The target is arsenate reductase from Bacteria candidate phyla.

Target sequence: MRAILYDKSCDCPASELARRALADARVDFESRSLEAHPVDRDGALRLARGAKRFLVKTGAGFVRRDAVEEPVSDAQALDWLLHEDGLLRVPVLVWGDLLVRGYTDELYARALAEPPAPS

Starting antibody Fv, numbered sequentially along each chain: VH: EVQLVESGGGLVQPGGSLRLSCAASGFTFDRSDMNWVRQAPGKGLEWVSYIYDDEDYIYYADSVKGRFTISRDNAKNSLYLQMNSLRAEDTAVYYCARLRLAVYPRPGADNGSYWGQGTLVTVSS VL: DIVMTQSPLSLPVTPGEPASISCRSSQSVLHGGNHNRLDWYLQKPGQSPQLLIYLASNRDSGVPDRFSGSGSGTDFTLKISRVEAEDVGVYYCMQSRSKPTFGQGTRLEIK

Predicted structure:
């Protein structure tokens, strides 16, 4: 299952750390830069609707959500995924049915411990 | 009542360093992108740097890149600017500001533009 | 970087008359296809800047109806339908499509 990392190519420390963490873990992934391929409100909603599991950075910690058990409304998805400038809040990792928003060492350690289910 | 209060300005020699602080209250600081904007005496406004609410993006004006470091502590509702290798052209009033209003305001979130009173930095030999 | 150019740089007005300030950007400030990331600020003498207009045409809370903004893409205008003495100060346009940049400012004075 190939992962997609939505990121920025420069001036974004979190994107650099996310790329490094995936490379160090030998995850096969593709970067899609927001500079070249902007993701707006509709794009963010499509990503959220495609996910069944969410790991979302919240301050120093994160929230884990099973969207099969507790569905994510469009309003909640936008609060998590959309920056106030109307673009996707990168980095965002889409890996099978898993969506990860933001970067911390703990967040990516959790994501890597919960690989996508076989499809 | 929203307040942004800058501090740490003063007189410093060229090549010196100074750290500015900004204490925020009365709005949701940890969901706000924050900026430093400066104004040289008798001159216009010049944006210096901004930082995302979650610190994921940090941008600098070319004139300060490599010399200034913006940071924030959301637990203390505080914004900082570490200024190194100061030059005479860095002499200005430095404002802490929330500049951009949201395209998609979060429900219940404040969507205002806020500026502090500024703190004067003078770089002179 | 996107360069913002204002005209005029000095604007003497008679109270009660209209005023118009132009702002042009070196690149489109249109964001997400729908939103012009162009704001107008007023800095009154001795004060910090205050927001007047955001996203090209929206008045900030408490801003009088005599202020209006228009334009799209690269060309923007701030209009004051009837200038009052309290409107004296320096007006700045600012784009936030990318790294924020300000125009040079327009000094509005009562003649």
């Amino acid at each position: 299952m190939r992962a997609i990392l939505y990121d920025k190519s420069c001036d974004c420390p979190a994107s650099e750390l996310a790329r490094r963490a995936l490379a160090d873990a030998r995850v096969d992934f593709e970067s899609r830069s927001l500079e070249a391929h902007p993701v707006d409100r509709d794009g963010a909603l499509r990503l959220a609707r495609g996910a069944k599991r969410f790991l979302v950075k919240t301050g120093a910690g994160f929230v884990r959500r099973d969207a099969v058990e507790e569905p994510v409304s469009d309003a909640q998805a936008l609060d998590w995924l959309l920056h106030e400038d109307g673009l996707l809040r990168v980095p965002v990792l889409v890996w099978g049915d898993l969506l990860v928003r933001g970067y911390t060492d703990e967040l990516y350690a959790r994501a890597l411990a919960e690989p996508p289910a076989p499809s | 009542e929203v307040q942004l209060v800058e501090s740490g300005g003063g007189l410093v020699q060229p090549g010196g360093s100074l750290r500015l602080s900004c204490a925020a209250s009365g709005f949701t600081f940890d969901r706000s992108d924050m900026n430093w904007v400066r104004q040289a005496p008798g001159k216009g406004l010049e944006w210096v740097s901004y930082i995302y609410d979650d610190e994921d993006y940090i941008y600098y004006a070319d004139s300060v890149k490599g010399r200034f470091t913006i940071s924030r502590d959301n637990a203390k509702n505080s914004l900082y600017l570490q200024m190194n290798s100061l030059r005479a052209e860095d002499t200005a009033v430095y404002y802490c500001a929330r500049l951009r209003l949201a395209v998609y305001p979060r429900p219940g979130a404040d969507n205002g533009s806020y500026w502090g009173q500024g703190t004067l930095v003078t770089v002179s030999s | 970087d996107i360069v913002m150019t204002q005209s005029p740089l000095s604007l003497p007005v008679t109270p009660g008359e209209p005023a118009s300030i132009s702002c042009r950007s070196s690149q489109s400030v249109l964001h997400g296809g729908n939103h012009n990331r162009l704001d107008w600020y007023l800095q009154k003498p001795g004060q910090s800047p205050q927001l007047l207009i955001y996203l090209a045409s929206n008045r900030d809370s408490g801003v009088p109806d005599r202020f209006s903004g228009s334009g799209s893409g690269t060309d923007f205008t701030l209009k004051i339908s009837r200038v009052e003495a309290e409107d004296v100060g320096v007006y700045y346009c600012m784009q936030s499509r990318s790294k924020p940049t300000f125009g040079q400012g327009t000094r509005l004075e009562i003649k």

None of these antibodies has been made or assayed, so every structure and outcome is a computed prediction.

What do heavy-chain Y52T and I58R do in round 1?

Prediction: The variant is predicted to bind worse than the starting baseline. Beforehand, Tyr52 rests against target His83 and Ile58 grazes target Asp11. The mutant cannot be placed reliably, so its contacts offer no explanation.

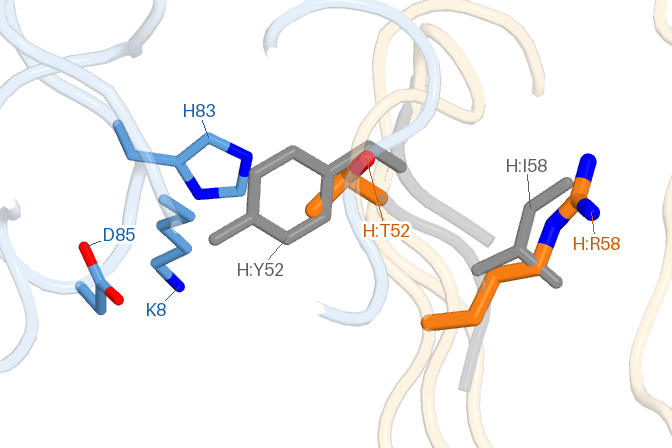
Heavy-chain Y52T and I58R, with old side chains gray, new ones orange, and target Lys8, His83 and Asp85 blue. Dashes in these pictures mark polar contacts in a single prediction; the text counts only contacts that most of the models share.

How does light-chain G32L fare in round 2?

Prediction: It is predicted to bind better and becomes the baseline. Glycine makes no lasting contact, whereas leucine lies against target Gly86 and Leu87. This added nonpolar contact probably outweighs light-chain His31 losing its packing on target Asp85.

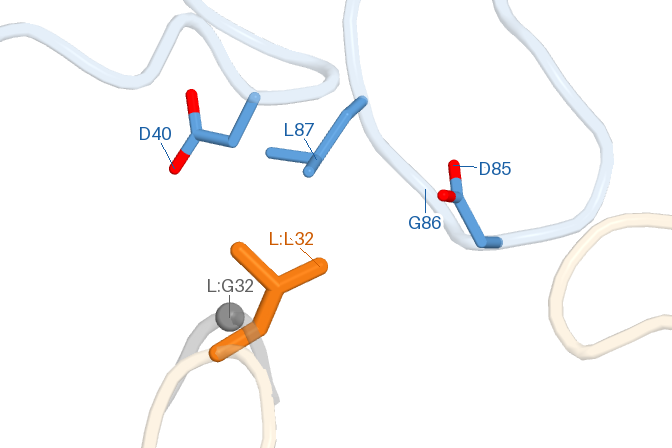
Light-chain G32L with target Gly86 and Leu87.

What follows from heavy-chain A102S and light-chain H31G in round 3?

Prediction: Far worse binding is predicted. Ala102 sits by target Glu84, while His31 hydrogen-bonds to the target's Asp85 backbone and touches its Leu87. Removing the histidine ring may cost that support, but no dependable pose emerges to show it.

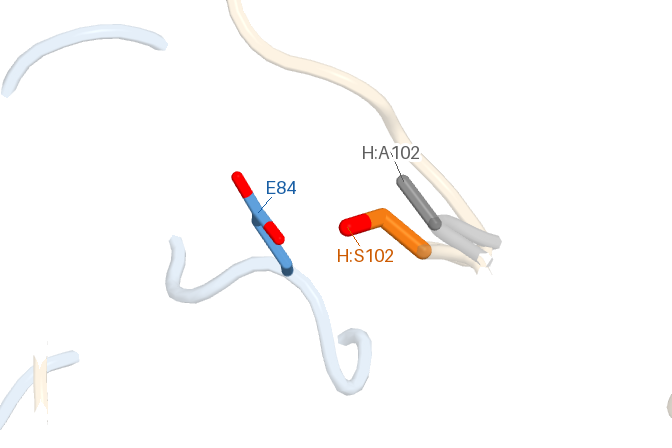
Heavy-chain A102S with target Glu84.

What about heavy-chain D33S and D56E in round 4?

Prediction: The pair is predicted to bind far better, and both carry forward. Asp33 hydrogen-bonds to target His83 but puts a negative charge near target Glu84; Ser33 instead hydrogen-bonds to that glutamate, as do heavy-chain Tyr50 and Tyr52. The longer Glu56 keeps the salt bridge to target Lys57 and reaches the target's Arg89, Arg101 and Tyr103 backbone. Relieved repulsion and new charge pairing could both contribute.

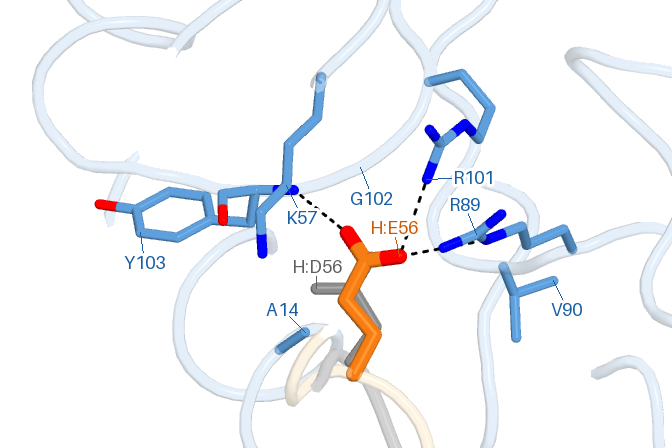
Heavy-chain D56E with target Lys57, Arg89, Arg101 and Tyr103.

Where do heavy-chain E56D, A102S and S113D lead in round 5?

Prediction: This design is predicted to bind better and takes over as the baseline. Ser102 gains a hydrogen bond to target Glu84, the restored Asp56 keeps only the bridge to target Arg89, and Asp113 makes no persistent contact. The contacts leave the gain unclear, but Glu56 appears dispensable.

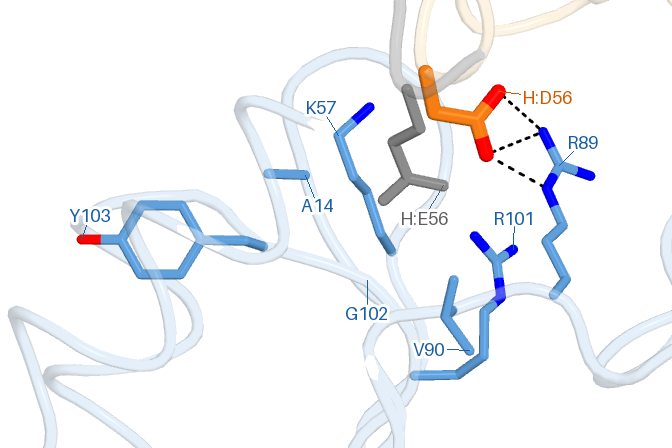
Heavy-chain E56D with target Lys57, Arg89 and Arg101.

In round 6, what comes of heavy-chain Y50L, Y52N and D56W?

Prediction: The mutant is predicted to bind far worse. Leu50 loses the hydrogen bonds to target His83 and Glu84, and Asn52 only skims the surface its tyrosine covered. Trp56 trades the bridge to target Arg89 for contact with target Ala14. Any of these losses could matter.

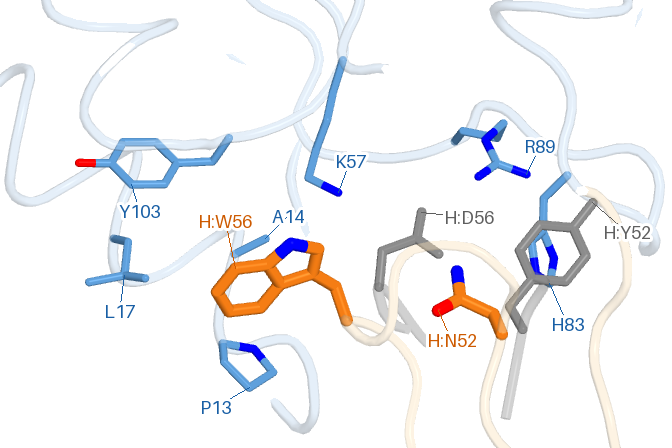
Heavy-chain D56W and Y52N with target Ala14, His83 and Arg89.

How do heavy-chain Y57F and L101I perform in round 7?

Prediction: Binding is predicted to be far worse. Phe57 still lies against target His83 and Arg89 but lacks the hydroxyl to bond with the target's Val90 backbone. Position 101 grazes target Glu84 either way, making the lost hydrogen bond the likelier cause.

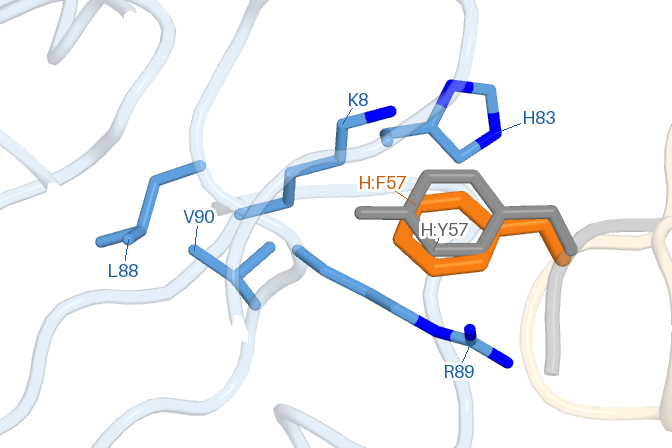
Heavy-chain Y57F with target His83, Arg89 and Val90.

What happens with heavy-chain Y59R and S102N in round 8?

Prediction: This variant is predicted to bind far worse. Arg59 replaces a hydrogen bond to target Lys8 with a nearby positive charge, which probably repels the lysine. Asn102 also loses serine's bond to target Glu84.

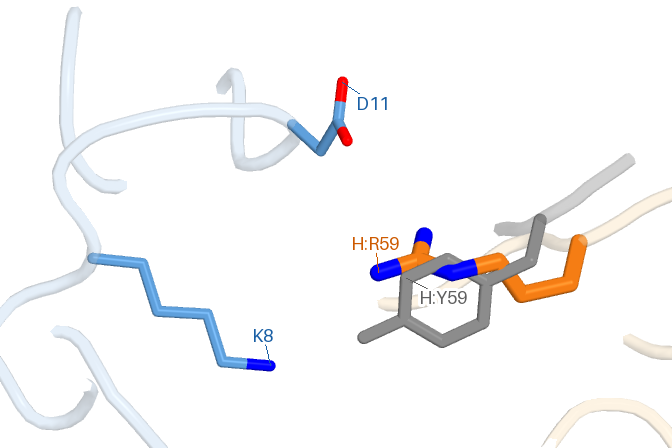
Heavy-chain Y59R with target Lys8 and Asp11.

What does round 9 show for heavy-chain Y52W and light-chain L32G?

Prediction: Together they are predicted to bind far worse. Trp52 covers the same target residues as tyrosine but loses the hydrogen bond to the target's Glu84 backbone. Gly32 gives up the packing on target Gly86 and Leu87 gained in round 2, so tryptophan may not be solely responsible.

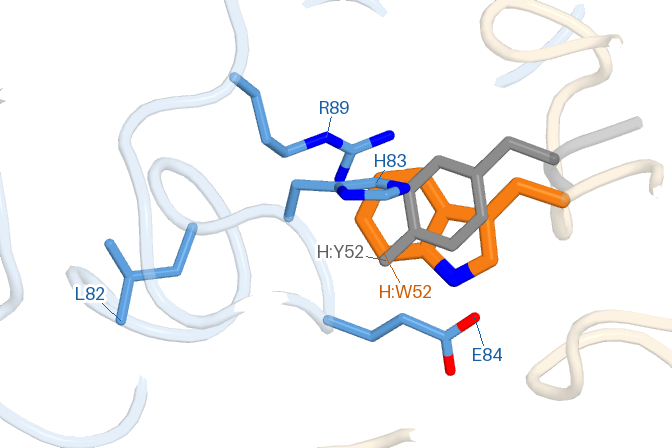
Heavy-chain Y52W with target His83, Glu84 and Arg89.

How does heavy-chain S102D compare in round 10?

Prediction: It is predicted to bind about the same, and the baseline stays. Aspartate loses the hydrogen bond to target Glu84 and hardly meets that residue, suggesting that the bond contributes little.

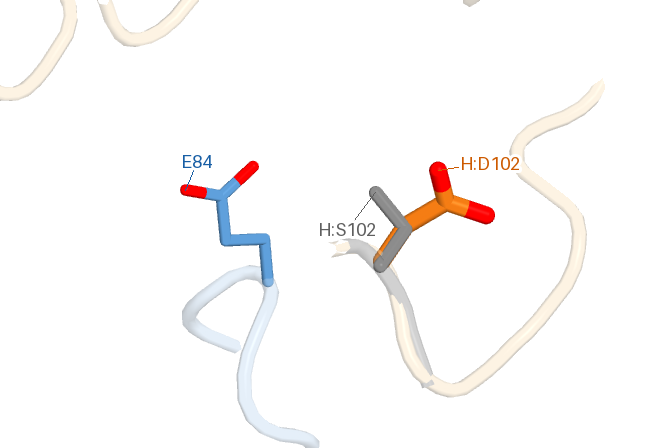
Heavy-chain S102D with target Glu84.

What do heavy-chain Y59E and Y104K with light-chain L32F do in round 11?

Prediction: Far worse binding is predicted. In the baseline, Tyr59 bonds to target Lys8, Tyr104 nestles against target Arg41, Leu82 and Gly86, and Leu32 covers target Gly86 and Leu87. Lysine might be repelled by that arginine, but without a reliable pose the cause remains open.

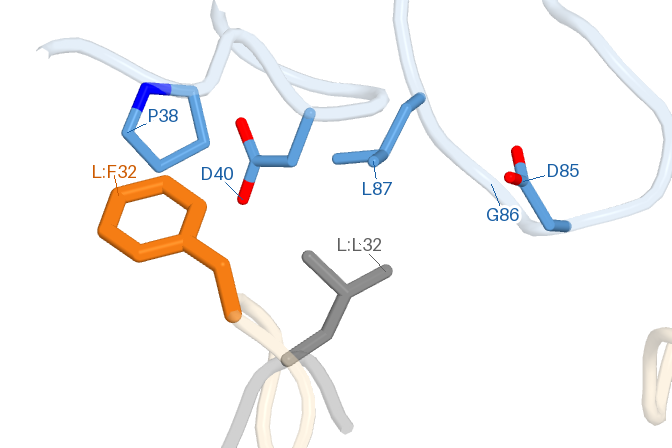
Light-chain L32F with target Gly86 and Leu87.

In round 12, how do heavy-chain Y50I, Y57Q and L101W fare?

Prediction: The design is predicted to bind worse. Ile50 loses the bonds to target His83 and Glu84, and Gln57 bonds to target Lys8 instead of the target's Val90 backbone. Trp101 adds packing along target His83 to Asp85, apparently too little to compensate.

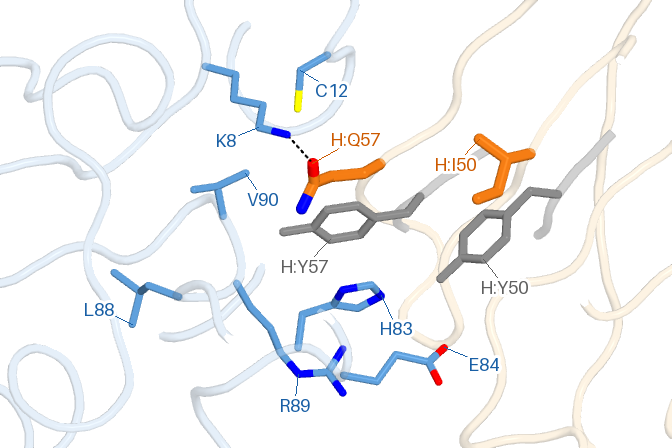
Heavy-chain Y57Q and Y50I with target Lys8, His83, Glu84 and Val90.

What about heavy-chain L101R and S102A in round 13?

Prediction: Predicted binding is essentially unchanged, and neither mutation is kept. Arginine, like leucine, only brushes target Glu84. Ala102 cannot make serine's hydrogen bond to that residue, which again looks expendable.

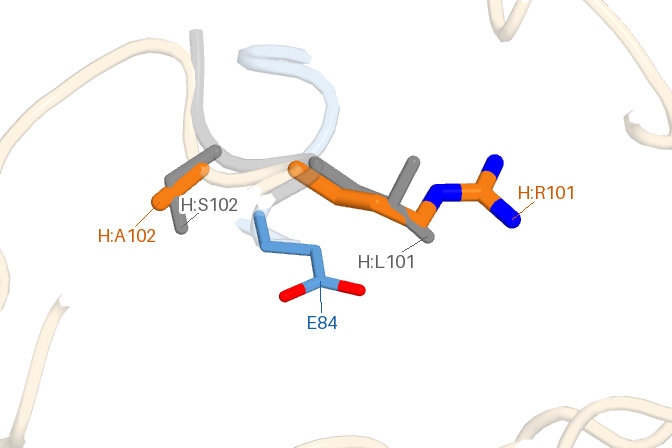
Heavy-chain S102A and L101R with target Glu84.

Where do heavy-chain Y52Q, D56E and Y59N lead in round 14?

Prediction: The combination is predicted to bind far worse. Gln52 holds target His83 but lets go of target Glu84 and Arg89, and Asn59 loses the bond to target Lys8. Heavy-chain Ser33 and Tyr50 also stop bonding to target Glu84. Bridges from Glu56 to target Lys57 and Arg101 seem unable to offset this.

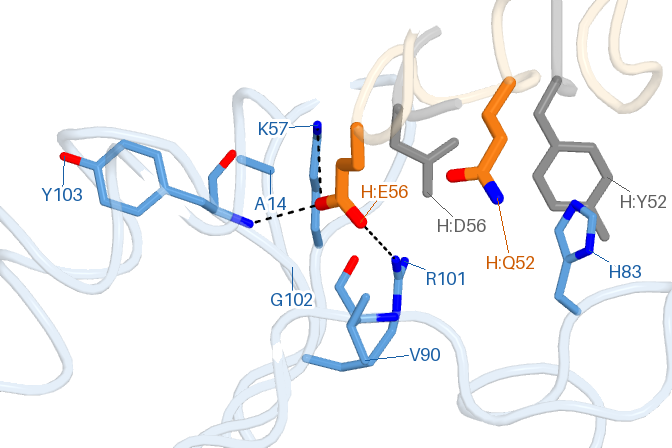
Heavy-chain D56E and Y52Q with target Lys57, His83 and Arg101.

What follows from heavy-chain S33G, Y52F and Y59F in round 15?

Prediction: This mutant is predicted to bind far worse. Each mutation removes a hydroxyl and its hydrogen bond, respectively to the target's Glu84, Glu84 backbone and Lys8. Phe52 preserves the ring packing, which suggests that these polar contacts matter as a group.

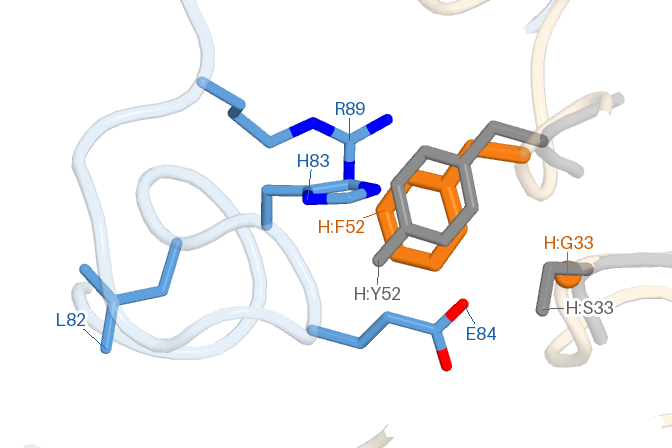
Heavy-chain Y52F and S33G with target His83, Glu84 and Arg89.

The best design overall comes from round 5 and is predicted to bind far better than the start. It carries light-chain G32L and heavy-chain D33S, A102S and S113D.

Final sequence: VH: EVQLVESGGGLVQPGGSLRLSCAASGFTFDRSSMNWVRQAPGKGLEWVSYIYDDEDYIYYADSVKGRFTISRDNAKNSLYLQMNSLRAEDTAVYYCARLRLSVYPRPGADNGDYWGQGTLVTVSS VL: DIVMTQSPLSLPVTPGEPASISCRSSQSVLHLGNHNRLDWYLQKPGQSPQLLIYLASNRDSGVPDRFSGSGSGTDFTLKISRVEAEDVGVYYCMQSRSKPTFGQGTRLEIK

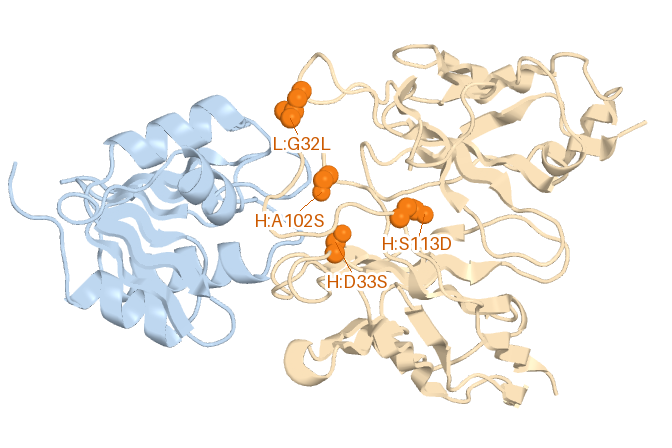
The final complex, with the target pale blue, the antibody pale orange and side chains that differ from the start as orange spheres.

What does this target want from a binder?

The predictions favor neutral hydrogen-bonding groups and aromatic rings around the target's His83 and Glu84, supplied by heavy-chain Ser33, Tyr50 and Tyr52. They also favor keeping heavy-chain Tyr57 and Tyr59, which bond to the target's Val90 backbone and Lys8, though all these positions change only alongside others. The clearest single preference is light-chain leucine over glycine at 32, against target Gly86 and Leu87. Light-chain His31 and heavy-chain Tyr104 hold the same loop, while heavy-chain aspartates at 53, 54 and 56 complement target Lys57 and Arg89.

Heavy-chain positions 101 and 102 appear more tolerant. Elsewhere, the predictions favor avoiding an acid at heavy-chain 33, a positive charge facing target Lys8, and the loss of interface tyrosines or their hydroxyls, even when extra salt bridges form in exchange.